# Tuning a minibinder against a TetR-type helix-turn-helix protein

The target, an HTH tetR-type domain-containing protein from Neomicrococcus: MALTRDTVVETAVRLLTQYGLADLSMRRLARELDVQVGALYWHVASKQELLVDVAAHLLAKIPDNAPSQEITSANDDDVAWVRQELSVVCHSIFDALLPIPDSADVVQWAAATRPEALRAVGILRDLLTHLPVEPTRIHAATSLLLHHIVGIVAELQNATMAVGEDQLEARRVNDRLRESFEWGLERVLDALA

The starting minibinder, 63 residues long: LTPKERLQQLIAELRRYKNANPEAEGDADFDTLAYYFGQMRQVAEDSGDPEVMQEYLDAGQTL

Predicted structure:
Amino acid sequence: MALTRDTVVETAVRLLTQYGLADLSMRRLARELDVQVGALYWHVASKQELLVDVAAHLLAKIPDNAPSQEITSANDDDVAWVRQELSVVCHSIFDALLPIPDSADVVQWAAATRPEALRAVGILRDLLTHLPVEPTRIHAATSLLLHHIVGIVAELQNATMAVGEDQLEARRVNDRLRESFEWGLERVLDALA
Amino acid sequence: LTPKERLQQLIAELRRYKNANPEAEGDADFDTLAYYFGQMRQVAEDSGDPEVMQEYLDAGQTL
């Protein structure tokens, strides 16, 4: 059976999901795939590249909806559409990352080092170009949205772990942080639109 | 050194490292493996020599 980059990345995502980032190593990945570690390096040259590929995989299904006609930031209806689409994309990113241990760390690192590899970053940036945001600020605006998403995901994952088996407190923490996510997202989108 | 000799030197160093560290799995181990395979790949690619490239690929099957 031929080893493929997709199989390597899919297995890495499974190991991340089951055991977290600390237990993701190239030797463990090789053992899981029943290959020598050298065979992995044919497909992924470094842990850096592996983590970028994992991030891209986690965010592979983020919506990329095209407008039905040409849009402009001078049209209030077009701006409202773009604002809503940004909200959809941000929620999709949040939902994709929340169930995966350490996903916020992986995505934040990938976005900081290889943003061009992440479809989700490109989708956000493209949408932002249609808002009344100065072109020189598009990168910062993209980062602001991503920082809010990954920050709340990380806080949710850490806080839920800290609460342990107390189901009532876990639910309260979850509700509070989801409310914070919504509030913060609305503030940022209002400011950019 | 020729590209072939440099590759063989890297393979020998990596094999010694793995023999000395059979249970290593942390970040330092990851960085060490990445260093050796990265250098081996670079030597093979820069050589333009199909024989050196094949030797690199064969090493991946055993390391």

The site spans helices and loops between target residues D23 and Q48. It offers positive charges at R27, R28, R31 and K47, and nonpolar or aromatic surface at M26, V37, G38, A39, Y41 and W42. The binder meets it with its second and third helices and the loop after its first.

All structures and changes in binding described here are predicted, not measured. Each variant is made from the running best, initially the starting design, and compared with it.

## 1. F37->Y

Binder F37, in helix 2, rests against target V37, G38 and Y41. What happens when its ring gains a hydroxyl?

Prediction: The variant ranks lower, and the model cannot place it with confidence. The patch may have no room or partner for a polar tip.

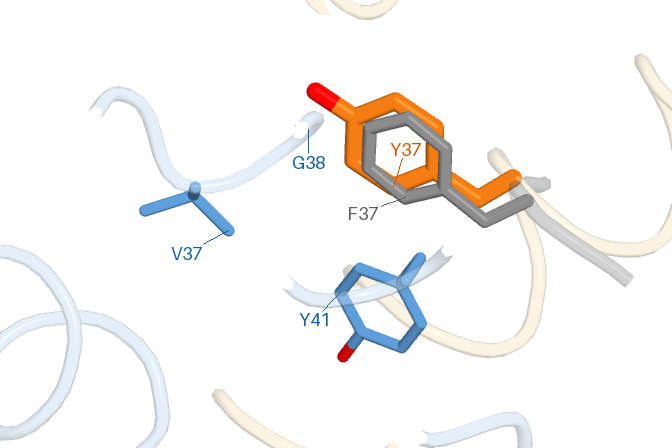
F37->Y beside target V37, G38 and Y41, with the old side chain gray, the new one orange and target residues blue. Here and below, any dashes link polar atoms that lie close in one sampled model; only those that persist from model to model count as bonds in the text.

## 2. Y17->H

Binder Y17, in helix 1, only grazes target R27. Does a histidine here make a difference?

Prediction: Predicted affinity decreases, and no reliable binding arrangement emerges. So faint a contact hardly explains the loss.

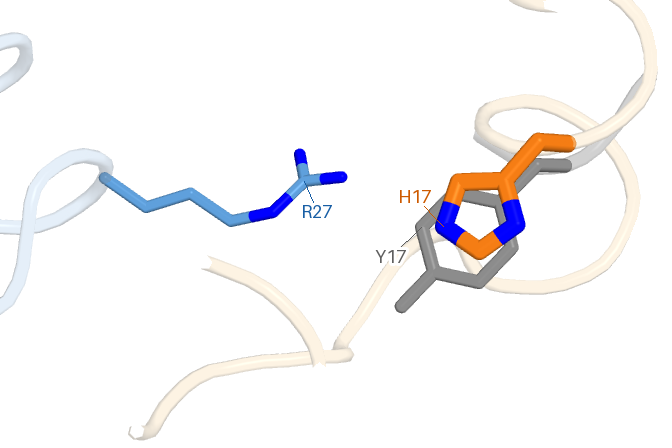
Y17->H near target R27.

## 3. F37->G

Glycine removes the binder side chain that lies on target V37, G38 and Y41. How does the design respond?

Prediction: It is less likely to bind, by the model, and its placement is uncertain. Lost nonpolar contact and a more flexible helix could both contribute.

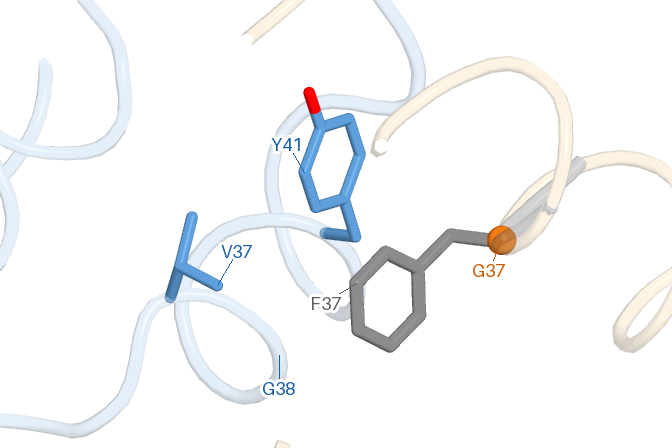
F37->G, laid onto the earlier design's pose, with target V37, G38 and Y41.

## 4. Q61->L

Binder Q61, in helix 3, leans on target W42. What does a nonpolar leucine do beside that ring?

Prediction: The rank is about the same, so Q61 stays. Leucine also touches target W42, while binder P22 loses its backbone hydrogen bond to target R27. Extra hydrophobicity here seems to bring no net gain.

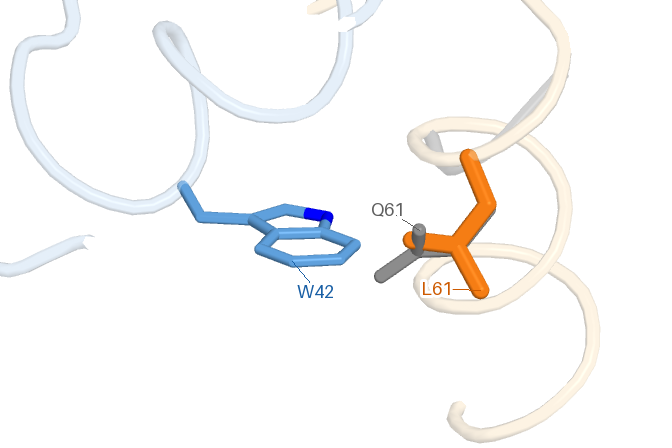
Q61->L beside target W42.

## 5. G60->L

Binder G60, in helix 3, shares a backbone-to-backbone hydrogen bond with target A39. What follows from giving it a leucine side chain?

Prediction: Predicted affinity increases, and this becomes the running best. L60 keeps the hydrogen bond and nestles against target G38 and W42, and binder R41 now reaches W42 too. Leucine probably fills space that glycine leaves empty, and may also steady the helix.

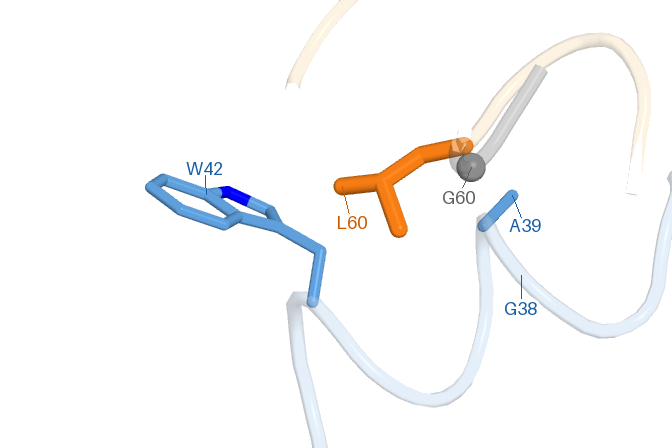
G60->L with target G38, A39 and W42.

## 6. E25->N

In the binder's loop, E25 touches target S25 and forms a salt bridge with target R31. How does neutral asparagine compare?

Prediction: The two rank about level, and E25 stays. A hydrogen bond to target S25 replaces the salt bridge, perhaps an even trade.

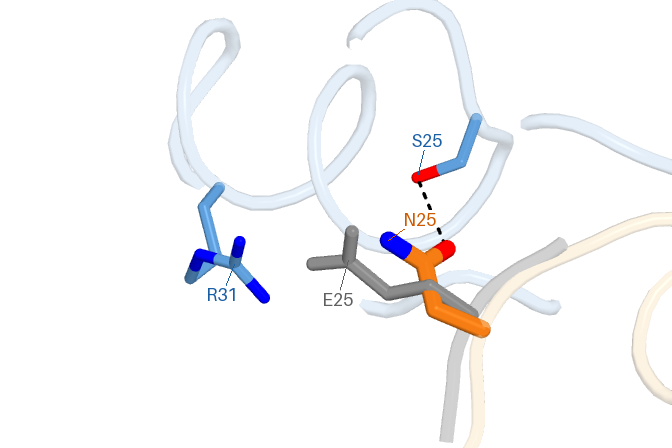
E25->N with target S25 and R31.

## 7. D27->E

Binder D27, in helix 2, forms a salt bridge with target K47. Does lengthening the acid by one carbon matter?

Prediction: The predicted effect is roughly neutral, so D27 remains. Glutamate makes the same bridge, suggesting that the flexible lysine accommodates either length.

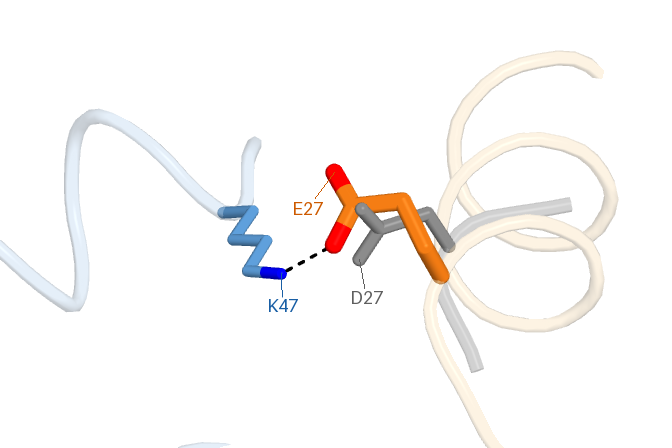
D27->E beside target K47.

## 8. Y17->H

With L60 in place, binder Y17 still just brushes target R27. How does histidine fare in this background?

Prediction: The variant is inferior by the score. H17 brushes the same arginine, so the contacts leave the result unexplained. Tyrosine might support the binder's own fold.

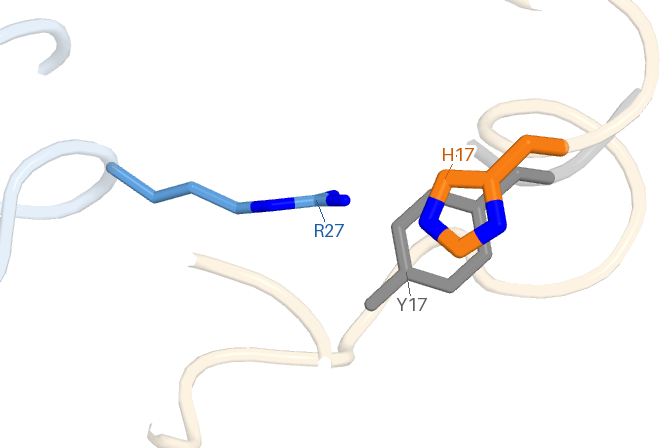
Y17->H with target R27.

## 9. F37->R

What if long, charged arginine replaces the binder ring that covers target V37, G38 and Y41?

Prediction: The variant ranks far lower and has no dependable pose. Burying a charge on this largely nonpolar patch is probably costly, especially within an already positive site.

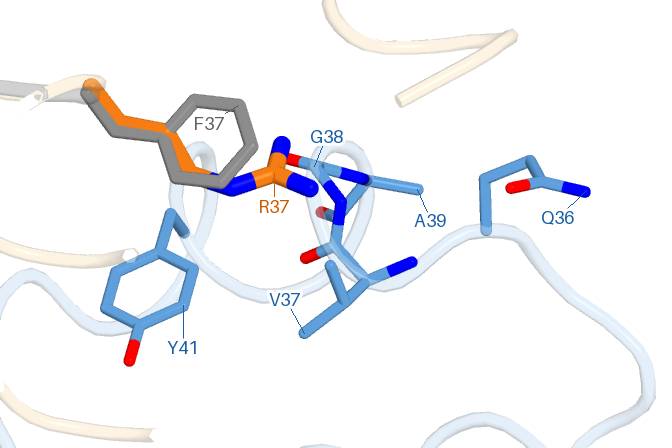
R37 of the F37->R variant, laid onto the earlier design's pose, with target Q36, V37, G38, A39 and Y41.

## 10. R41->Y

Binder R41, in helix 2, lies against target W42. How does an aromatic tyrosine serve in its place?

Prediction: The predicted effect is negative, and R41 is kept. The tyrosine finds no consistent contact with the target, possibly because its rigid ring cannot follow the path of arginine's flexible chain.

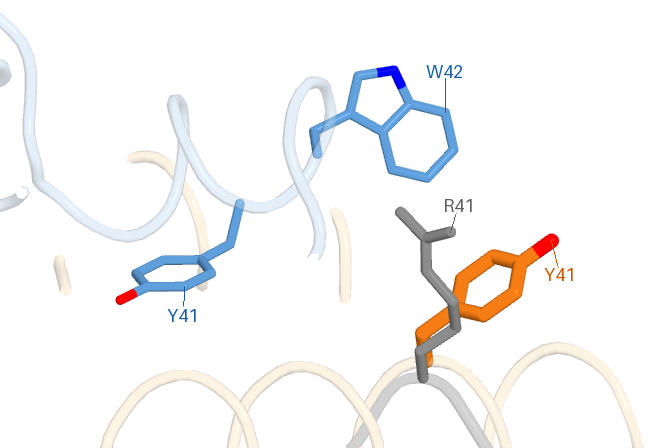
Binder R41->Y near target Y41 and W42.

## 11. A34->D

Binder A34, in helix 2, makes only glancing contact with target Y41 and A45. What does a short acid do here?

Prediction: Predicted affinity increases greatly, and D34 joins L60 in the running best. D34 hydrogen-bonds to target Y41 through both backbone and side chain, sits against target Y41 and S46, and hydrogen-bonds to the backbone of target K47.

Elsewhere, binder F30 leaves target S46, and binder R41 and Y56 leave target W42. The new polar contacts appear to outweigh those losses.

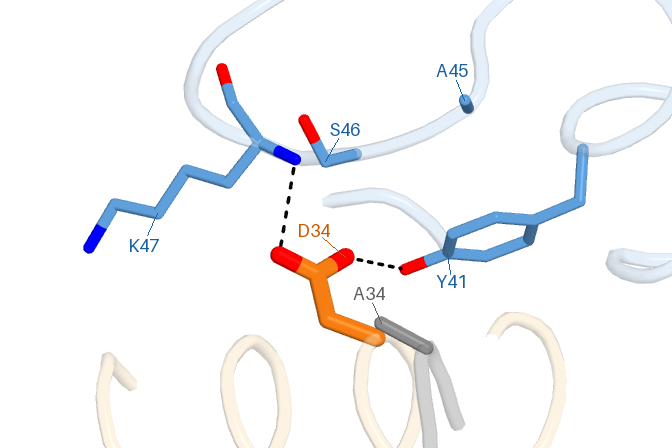
A34->D with target Y41, A45, S46 and K47.

## 12. F30->D

A helical turn away, binder F30 presses on target S25, M26 and K47. What comes of exchanging its ring for aspartate?

Prediction: This variant ranks far higher and becomes the running best. D30 keeps those neighbors, adding a hydrogen bond to the backbone of target M26 and a salt bridge with target K47. Binder L33 gains contact with target V37, while binder D27 loses its bridge to K47.

A backbone amide and a lysine likely suit a carboxylate better than a ring that cannot make either bond.

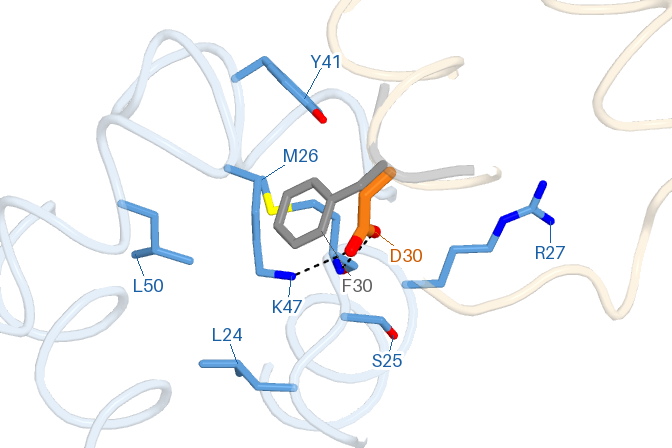
F30->D among target L24, S25, M26, R27, Y41, K47 and L50.

## 13. E25->N

Binder E25 now touches target S25 and pairs with both target R28 and R31. What does asparagine change this time?

Prediction: Predicted affinity hardly moves, and E25 is retained. N25 hydrogen-bonds to target S25, but the salt bridges go, as does the backbone bond from binder A24 to target R27. The bridges may be worth little if water competes for them.

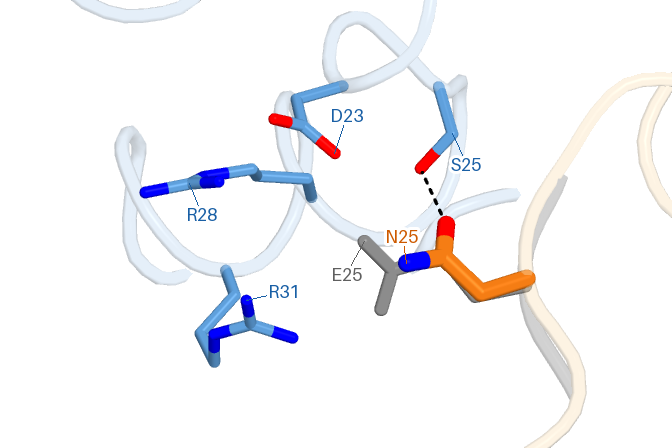
E25->N with target D23, S25, R28 and R31.

## 14. N21->V

Binder N21, in the loop, hydrogen-bonds through its backbone to target R27. How does branched, nonpolar valine behave here?

Prediction: By the model, binding is about as likely as before, so N21 stays. Valine keeps the bond, which presumably depends little on the side chain.

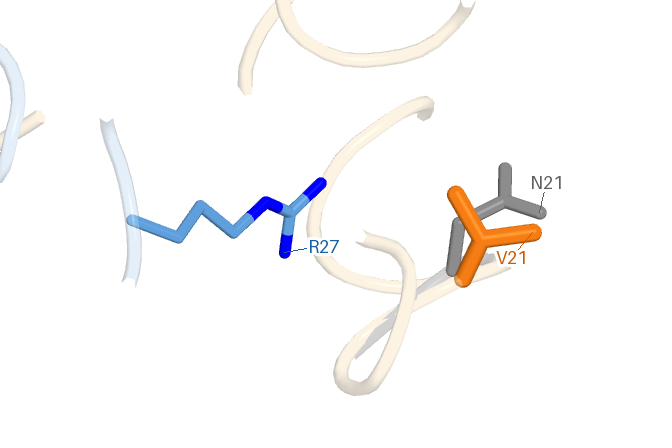
N21->V beside target R27.

## 15. D27->E

With D30 present, binder D27 scarcely reaches target K47. What does the longer glutamate do now?

Prediction: The rank is essentially unchanged, and the mutation is not kept. E27 makes no lasting target contact, perhaps because binder D30 already engages the lysine.

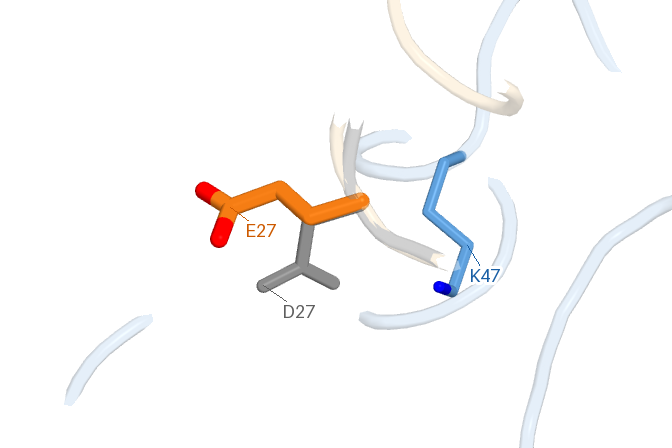
D27->E near target K47.

## 16. A24->G

The backbone of binder A24, in the loop, hydrogen-bonds to target R27. Does removing its methyl group matter?

Prediction: The variant is comparable by the score, and A24 remains. Glycine preserves the bond, so the methyl seems dispensable.

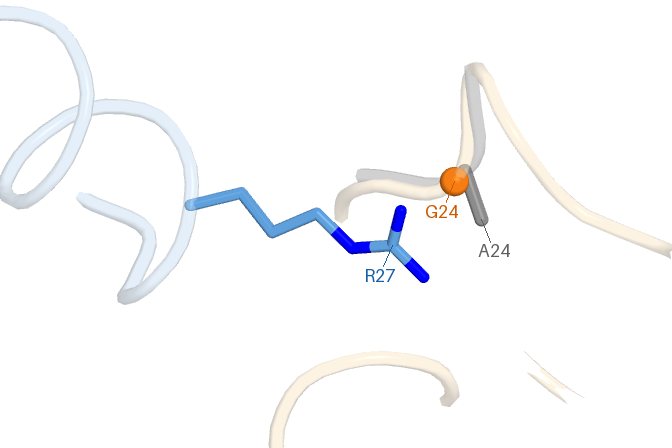
A24->G beside target R27.

## What this target wants

The overall best carries G60->L, A34->D and F30->D. It ranks far higher than the start, and its interface is predicted with confidence.

Final sequence: LTPKERLQQLIAELRRYKNANPEAEGDADDDTLDYYFGQMRQVAEDSGDPEVMQEYLDALQTL

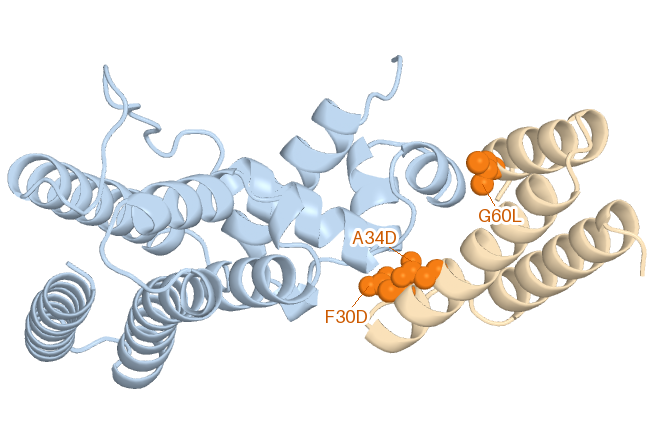
The final complex, with the target pale blue, the binder pale orange and side chains that differ from the start as orange spheres.

The predictions favor short acids at binder positions 30 and 34, where they can reach the target's M26 and K47 backbones, the K47 charge and Y41. Next to these they favor nonpolar side chains: binder L33 and F37 on the surface around target V37 and Y41, and binder L57 and L60 against target W42. L33 and L57 are never varied, so their roles rest on modelled contacts alone, as does the salt bridge from binder D29 to target R27.

Binder positions 21, 24, 25, 27 and 61 tolerate the mutations tried without gaining from them. The predictions disfavor tyrosine, glycine and especially arginine at binder position 37, along with histidine at 17 and tyrosine at 41. Overall, they favor nonpolar cover over the target's nonpolar patch, and acids where the target offers well-placed hydrogen-bond donors.